Mutations in an antibody Fv against a UPF0033 domain-containing protein from Sutterellaceae

Target sequence: MSETEARLHADQEISVDGKCPEPVLKSARALRGMQSGDILKVICLDPVSVHDLKAFSDQTGNALLAQETEEAAGAVHYIHWLRKR

Starting Fv, with VH and VL each numbered sequentially: VH: QVQLVQSGAEVKKPGSSVKVSCKASGGTFSRYPFSWVRQAPGQGLEWMGGITPKFGTTNYAQKFQGRVTITADESTSTAYMELSSLRSEDTAVYYCARGPALPRRIINPILGYFDIWGQGTTVTVSS VL: QSALTQPASVSASPGQSITISCTGTSSDIGGNNFVSWYQQHPGKAPKLLIFDVSKRPSGVSHRFSGSKSGNTASLTISGLQAEDEADYYCSSNVDINRDVFGTGTKVTVL

Modelled complex:
Amino acid sequence: MSETEARLHADQEISVDGKCPEPVLKSARALRGMQSGDILKVICLDPVSVHDLKAFSDQTGNALLAQETEEAAGAVHYIHWLRKR
Amino acid sequence: QVQLVQSGAEVKKPGSSVKVSCKASGGTFSRYPFSWVRQAPGQGLEWMGGITPKFGTTNYAQKFQGRVTITADESTSTAYMELSSLRSEDTAVYYCARGPALPRRIINPILGYFDIWGQGTTVTVSS
Amino acid sequence: QSALTQPASVSASPGQSITISCTGTSSDIGGNNFVSWYQQHPGKAPKLLIFDVSKRPSGVSHRFSGSKSGNTASLTISGLQAEDEADYYCSSNVDINRDVFGTGTKVTVL
Repeated sequence: MSETEARLHADQEISVDGKCPEPVLKSARALRGMQSGDILKVICLDPVSVHDLKAFSDQTGNALLAQETEEAAGAVHYIHWLRKR
Repeated sequence: QVQLVQSGAEVKKPGSSVKVSCKASGGTFSRYPFSWVRQAPGQGLEWMGGITPKFGTTNYAQKFQGRVTITADESTSTAYMELSSLRSEDTAVYYCARGPALPRRIINPILGYFDIWGQGTTVTVSS
Repeated sequence: QSALTQPASVSASPGQSITISCTGTSSDIGGNNFVSWYQQHPGKAPKLLIFDVSKRPSGVSHRFSGSKSGNTASLTISGLQAEDEADYYCSSNVDINRDVFGTGTKVTVL
């Protein structure tokens, strides 16, 4: 369990295998179904998601709490933690 | 023992820039996020921005976006804050502060708290 | 960026307990457990007292405790001593772009 997972508990988790703009689109869709203050964990394969989800957070006001990488099954995963506005 | 040692006091004219240094001793510099926090005379603490040295990732408070630049030099274990277009209201004590250790894989951390603080650098802006 | 609201001053006699409030919104206090408290003596840098709402770093007296209820975080100083006379600031790390400090509270020991 990462230090981030020890301090944050996701209320919803999604995995996004697609490239830009799919990480933003699927994150926005998941957040629409969540209550204010809920935390979404987004696991992406696309490294562009680091920039795009930071921009998404800035533009929408859904807080970006952390971004990290993880190696699993021979691939790098980009993990984003968002809190619903 | 970890210490953050800042550069000395500065007196500046309006319109100029100031660059404050913050040298970390002890510990592994790149594993920690560093922030800059200022305090105007008789006023409270104000976060300006921070850096994760390993990735060079910077984040700035909206108030300072466009005027502040935070950098780090891993070879000297030194973080820097440069504030441009100085005004009299920028007169303050500027602190560097260190957050909790980062796992190796963190790109943008939850900052959380500041457990080690520099001694502060007084910047006075007057004509 | 709005500062967290603290009382401007609090005073009490030695041995008494005081509580300092830190009030924000659901986005900076209510839904957030990254709340910290700092002590600052005149002319000195701040010192961390409490992190993650209620955790105390090694070397900080057990007389300091933290809690949170709704949109308000609280610092309690029990057994007030002369050296506790200082300014106290709360903070909340709202997201990667924002660390928000409280307005500050001057504690006076009578």

Nothing was tested at the bench; all structures and binding effects are model predictions.

Trial 1. The variant with VH isoleucine 106 to leucine and VL isoleucine 96 to valine showed no predicted gain or loss. In CDR-H3, Ile106 had rested against target Glu68. In CDR-L3, Ile96 had touched target Lys54 and Leu64, sharing a backbone hydrogen bond with the latter. Both replacements conserved hydrophobic character, but their modelled placement was uncertain. The starting design remained the reference.

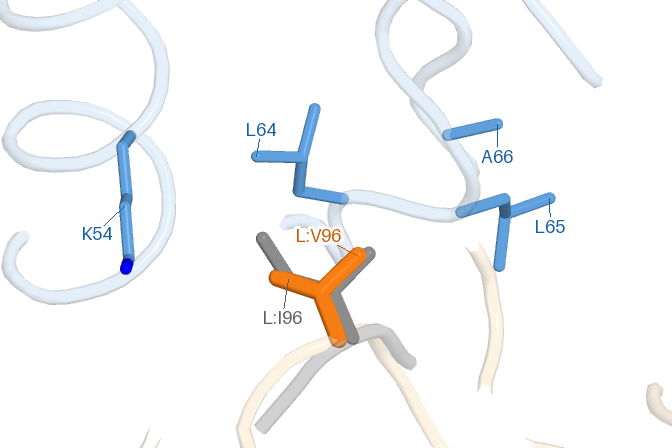
VL isoleucine 96 to valine near target Lys54 and Leu64, with the old side chain gray, the new one orange and target residues blue. Each close-up shows one of several predicted models, with close polar atoms joined by dashes; the text counts only contacts that most of the models share.

Trial 2. Applied to the reference, VH isoleucine 106 to arginine and VL phenylalanine 34 to valine were predicted to disfavor binding. Phe34, in CDR-L1, had lain against target Arg7 and Leu8, a surface valine may be too small to cover. Arginine might have paired with target Glu68, but no reliable pose emerged to show it.

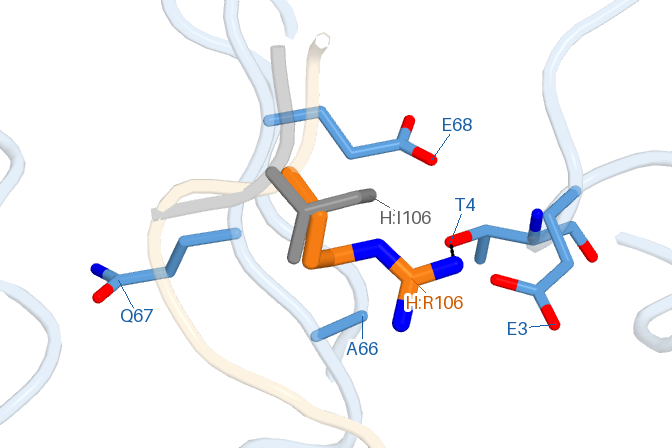
VH isoleucine 106 to arginine, with target Glu3, Gln67 and Glu68.

Trial 3. After VH arginine 105 to tyrosine and VH asparagine 108 to glutamine, the binder was expected to bind more loosely. Arg105 had made backbone hydrogen bonds with target Thr69 and touched Glu70, while Asn108 had held target Gln67 through both backbone and side chain. Bulkier or longer replacements may have disturbed this pairing along the target strand, though the new geometry was unresolved.

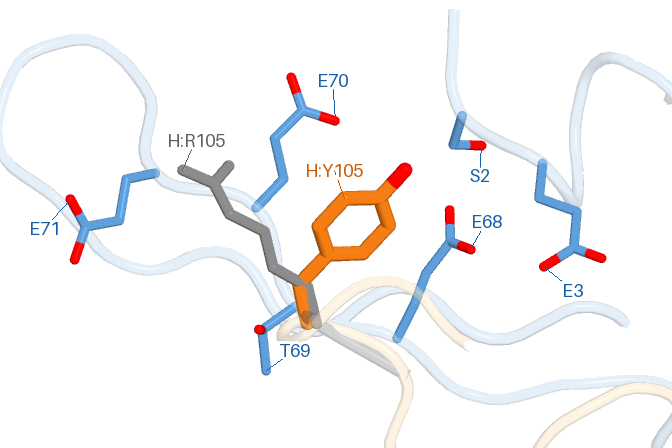
VH arginine 105 to tyrosine, with target Glu68, Thr69 and Glu70.

Trial 4. VH asparagine 108 to leucine with VL phenylalanine 34 to methionine seemed to hurt predicted binding. Leucine cannot form a side-chain hydrogen bond to target Gln67, and methionine offers no flat ring to target Arg7 and Leu8. With no dependable pose, either loss was a plausible cause.

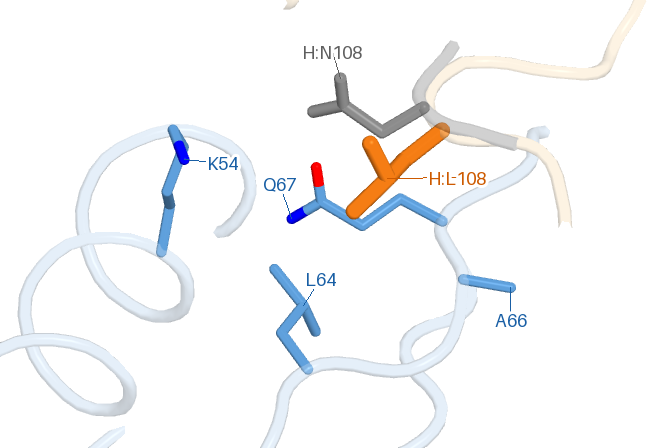
VH asparagine 108 to leucine, with target Lys54, Ala66 and Gln67.

Trial 5. When the binder took on VH arginine 105 to tyrosine and VL aspartate 52 to histidine, its predicted engagement was impaired. Asp52, in CDR-L2, had formed a salt bridge with target Arg7, which histidine cannot reproduce. The complex was poorly defined, and tyrosine near target Thr69 could also have contributed.

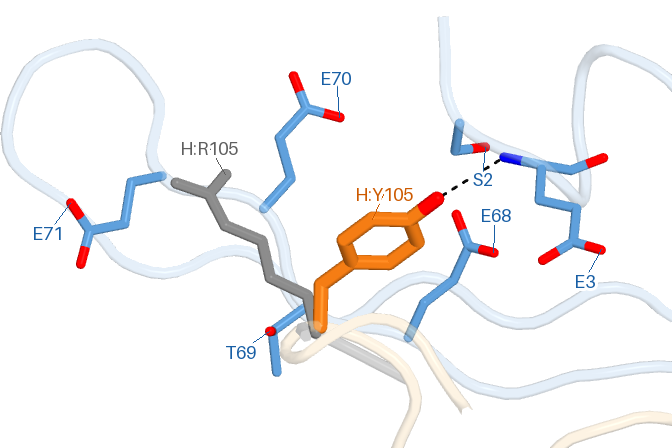
VH arginine 105 to tyrosine, beside target residues Glu68 through Glu71.

Trial 6. Following VH arginine 105 to valine and VL glycine 31 to proline, the binder was predicted to bind less tightly. Valine lacks the reach and charge that arginine had brought near target Glu70. Gly31 had only grazed target Arg83, so proline may have acted by constraining CDR-L1. The model could not place this variant with confidence.

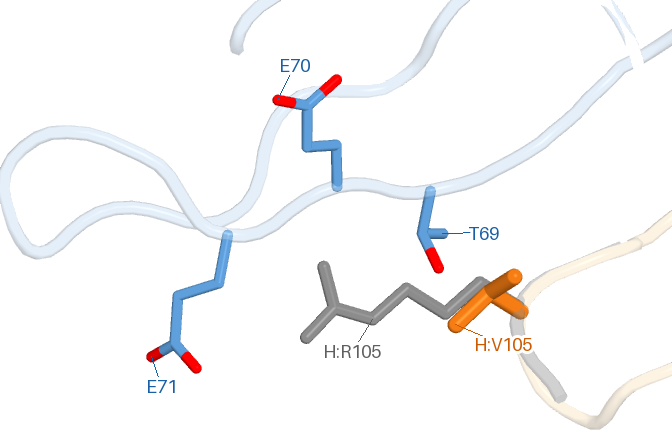
VH arginine 105 to valine, with target Thr69, Glu70 and Glu71.

Trial 7. The variant with VH leucine 102 to serine and VH proline 103 to serine was predicted to bind better and became the reference. Pro103 had leaned on target Glu3, whereas Leu102 had no stable partner. Neither serine made a lasting contact, so the contacts did not explain the gain. Small polar residues may have let CDR-H3 settle more favorably.

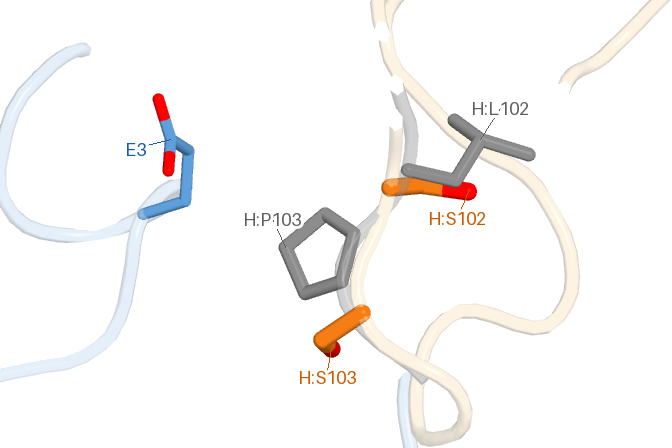
VH leucine 102 to serine and proline 103 to serine, with target Glu3.

Trial 8. On the new reference, VH asparagine 108 to valine and VH isoleucine 110 to asparagine disfavored modelled binding. Val108 still touched target Gln67 but lost both the side-chain and backbone hydrogen bonds. Asn110 gave up isoleucine's hydrophobic contact with target Leu8 and Ala66. VH Arg104 gained a salt bridge with target Glu5 while nearing the like-charged Lys41, apparently too little to compensate.

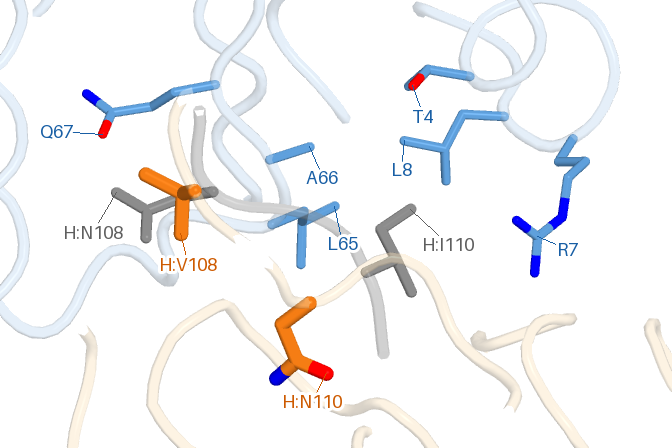
VH asparagine 108 to valine and isoleucine 110 to asparagine, with target Leu8, Ala66 and Gln67.

Trial 9. After VH isoleucine 107 to lysine and VH isoleucine 110 to tryptophan, the binder was expected to bind far more loosely. Ile107 had nestled against target Val50 and the strand from Gln67 to Thr69, with a backbone hydrogen bond to Gln67. A charge there could be costly, and tryptophan could crowd target Leu8 and Ala66. No trustworthy structure distinguished these possibilities.

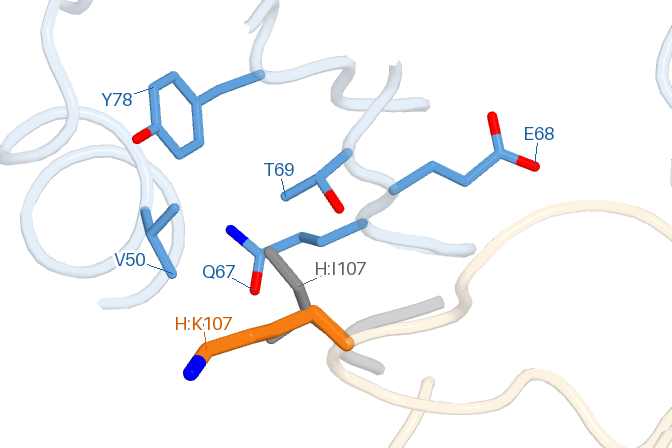
VH isoleucine 107 to lysine, with target Val50, Gln67, Thr69 and Tyr78.

Trial 10. VH asparagine 108 to glutamine with VL phenylalanine 34 to aspartate seemed to hurt predicted binding badly. Glutamine's extra carbon may have misaligned the amide facing target Gln67. Aspartate could complement target Arg7 in charge but offered little hydrophobic surface to Leu8. The binding mode was uncertain.

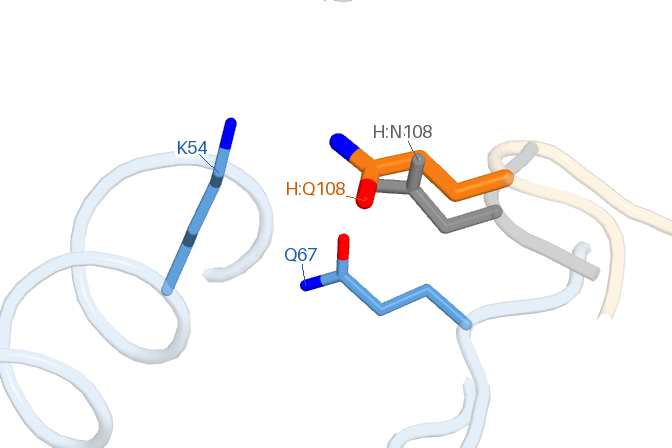
VH asparagine 108 to glutamine, with target Lys54 and Gln67.

Trial 11. With VH arginine 105 to isoleucine and VL aspartate 52 to asparagine, predicted engagement was impaired. Ile105 kept the backbone bonds to target Thr69 but no longer packed against it or Glu70. Asn52 still met target Arg7, with a hydrogen bond replacing the salt bridge, probably a weaker link. Hydrogen bonds from VH Asn59 to target Lys54 and from VL Asn97 to target Asp58 also disappeared, although VH Arg104 gained contacts with target Ser2 and Glu5.

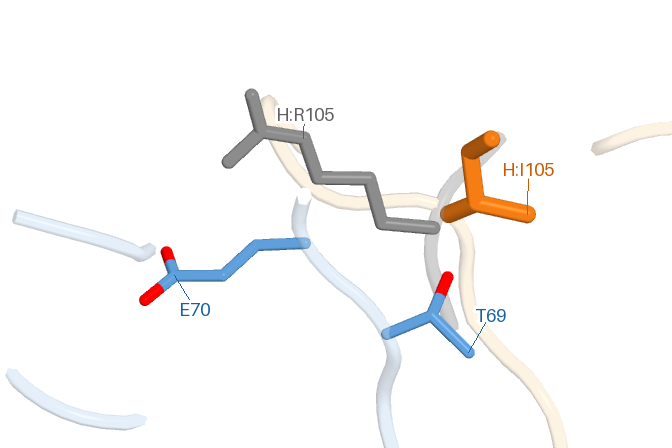
VH arginine 105 to isoleucine, with target Thr69 and Glu70.

Trial 12. Following VL valine 94 to threonine and VL aspartate 95 to isoleucine, the binder was predicted to bind much less tightly. In the reference, Val94 only brushed target Leu65 and Arg83, and Asp95 sat against target Ala63. These modest contacts did not account for so large a loss, and the new pose was unreliable. A changed CDR-L3 shape was one possibility.

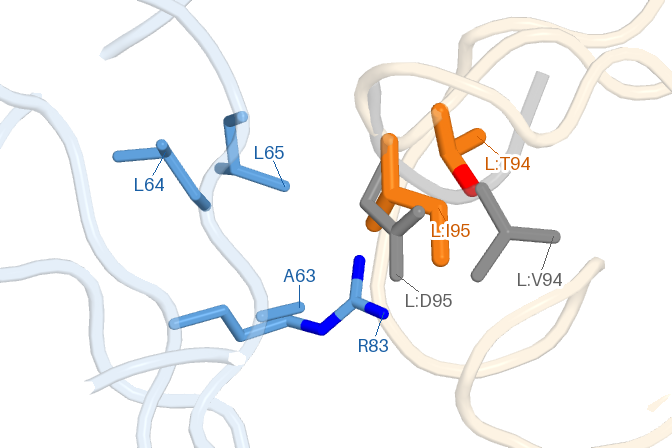
VL valine 94 to threonine and aspartate 95 to isoleucine, with target Ala63, Leu65 and Arg83.

Trial 13. The variant with VH asparagine 108 to lysine and VL isoleucine 96 to leucine was predicted to bind far worse and was dropped. Lysine put a long, charged chain where a short amide had bonded to target Gln67. Leucine shifted the branch point of a residue fitted against target Lys54, Leu64 and Leu65. Neither effect could be confirmed from the uncertain model.

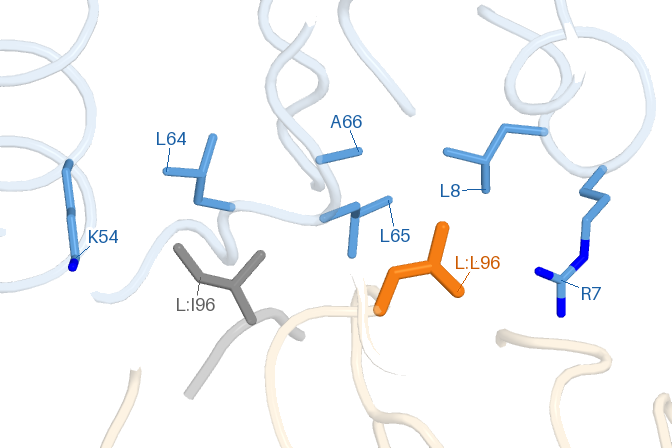
VL isoleucine 96 to leucine, overlaid on the earlier design's pose, with target Lys54, Leu64 and Leu65.

Trial 14. Applied to the reference, VH alanine 101 to threonine and VH arginine 105 to glutamine favored predicted binding, and both were carried forward. Position 101 had no steady target contact before or after. Gln105 kept one backbone hydrogen bond and its packing with target Thr69 but let go of Glu70. Elsewhere, VH Phe55 reached target Thr69, and VH Ser102 and Arg104 hydrogen-bonded to target Glu68 and Ser2, respectively. These gains may have outweighed contacts lost at target Lys54, Asp58 and Ala63.

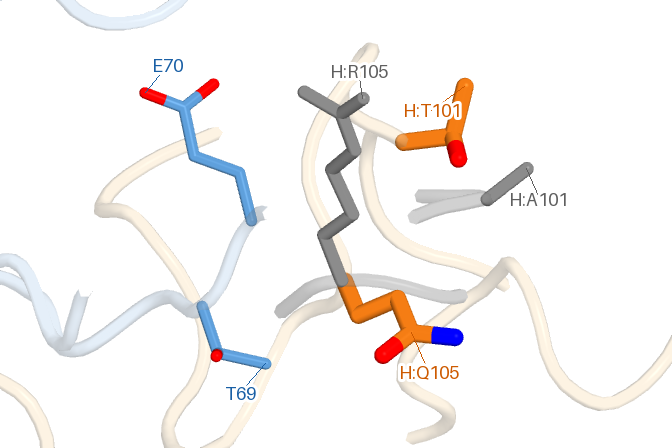
VH alanine 101 to threonine and arginine 105 to glutamine, with target Thr69 and Glu70.

Trial 15. After VH arginine 104 to tyrosine and VH asparagine 108 to glycine, the binder was expected to bind far more loosely. Arg104 had formed salt bridges with target Glu5, Glu68 and Glu70. Tyrosine kept the packing and hydrogen-bonded to Glu70, but could not balance that acidic cluster. Gly108 lost the hydrogen bonds to target Gln67 and scarcely reached it. Both losses probably mattered.

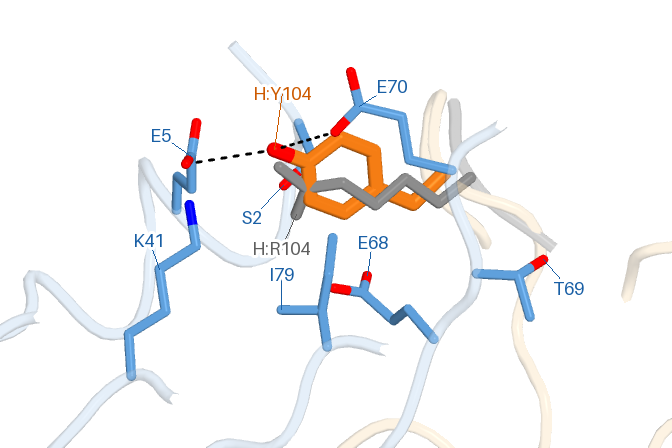
VH arginine 104 to tyrosine, with target Glu5, Lys41, Glu68 and Glu70.

Trial 16. VH isoleucine 110 to leucine with VL aspartate 95 to asparagine seemed to help predicted binding greatly, and the variant became the reference. Ile110 had by then been resting against target Ala66; Leu110 instead lay against target Arg7 and Leu8. Position 95 only skimmed target Ala63 and Leu64 in either form. Leucine's fit against the Arg7 and Leu8 patch was a plausible source of the gain, despite contacts lost by VH Arg104 and Gln105, but removing aspartate's charge could also have helped.

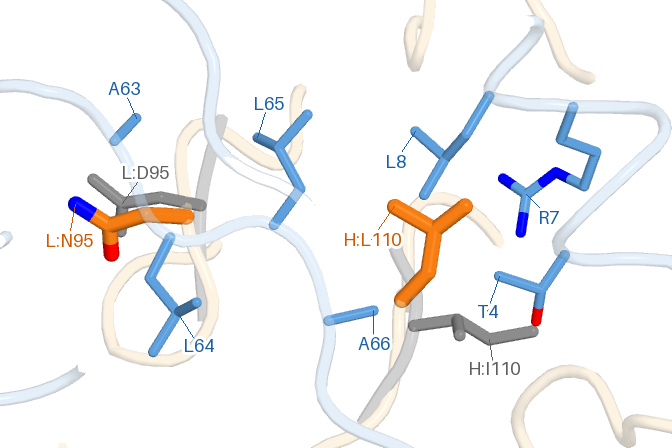
VH isoleucine 110 to leucine and VL aspartate 95 to asparagine, with target Arg7, Leu8, Ala63 and Ala66.

Trial 17. When the binder took on VH serine 102 to leucine and VH serine 103 to threonine, its predicted engagement was severely impaired. Ser102 had hydrogen-bonded to target Glu68, and Ser103 had no stable partner. Both replacements merely grazed target Glu3, and VH Phe55 lost contact with target Thr69. Losing the hydroxyl at 102 may have contributed, and a backbone bond regained between VH Gln105 and target Thr69 did not offset the losses.

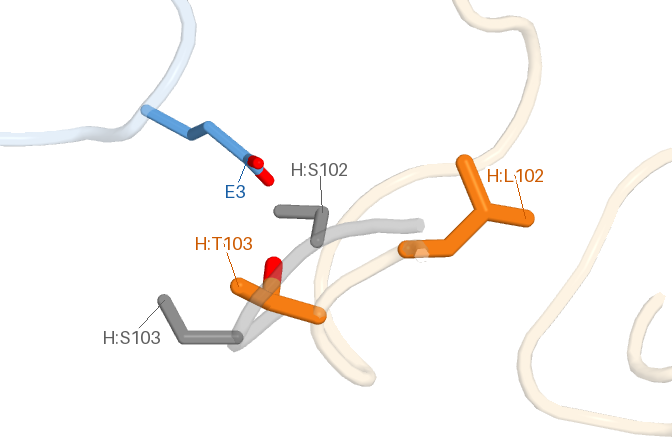
VH serine 102 to leucine and serine 103 to threonine near target Glu3, with the old binder overlaid on the new pose.

The best design came from trial 16, with a confidently modelled interface and far better predicted binding than the start. It carried VH Thr101, Ser102, Ser103, Gln105 and Leu110, together with VL Asn95.

Final sequence: VH: QVQLVQSGAEVKKPGSSVKVSCKASGGTFSRYPFSWVRQAPGQGLEWMGGITPKFGTTNYAQKFQGRVTITADESTSTAYMELSSLRSEDTAVYYCARGPTSSRQIINPLLGYFDIWGQGTTVTVSS VL: QSALTQPASVSASPGQSITISCTGTSSDIGGNNFVSWYQQHPGKAPKLLIFDVSKRPSGVSHRFSGSKSGNTASLTISGLQAEDEADYYCSSNVNINRDVFGTGTKVTVL

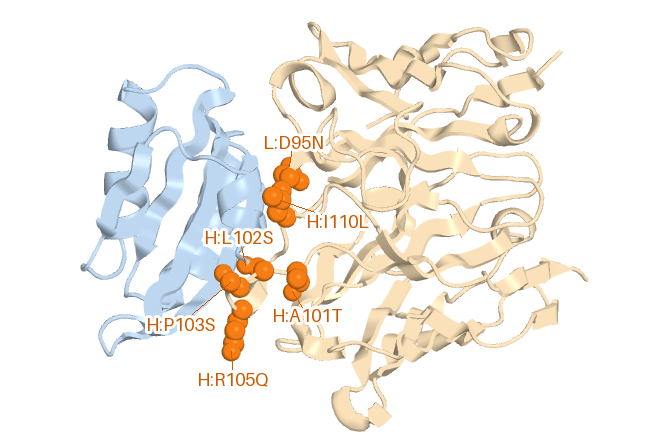
The whole final complex, with the target pale blue, the binder pale orange and side chains that differ from the start as orange spheres.

Mutations always came in pairs, so single-position preferences remained inferences. The predictions favored a CDR-H3 paired backbone to backbone with target Gln67 and Thr69, using glutamine at VH 105, hydrophobic isoleucine at 107 and the short amide of asparagine at 108. They favored a positive VH Arg104 among target Glu5, Glu68 and Glu70, and small polar serines at VH 102 and 103. Target Arg7 and Leu8 were best served by VH Leu110, aromatic VL Phe34 and acidic VL Asp52, while VL Ile96 supplied hydrophobic contact around target Leu64. The predictions argued against replacing VH Asn108, putting a charge at VH 107, using tyrosine or branched hydrophobic residues at VH 105, placing polar or very bulky residues at VH 110, or giving up the ring at VL 34 and the charges at VH 104 and VL 52.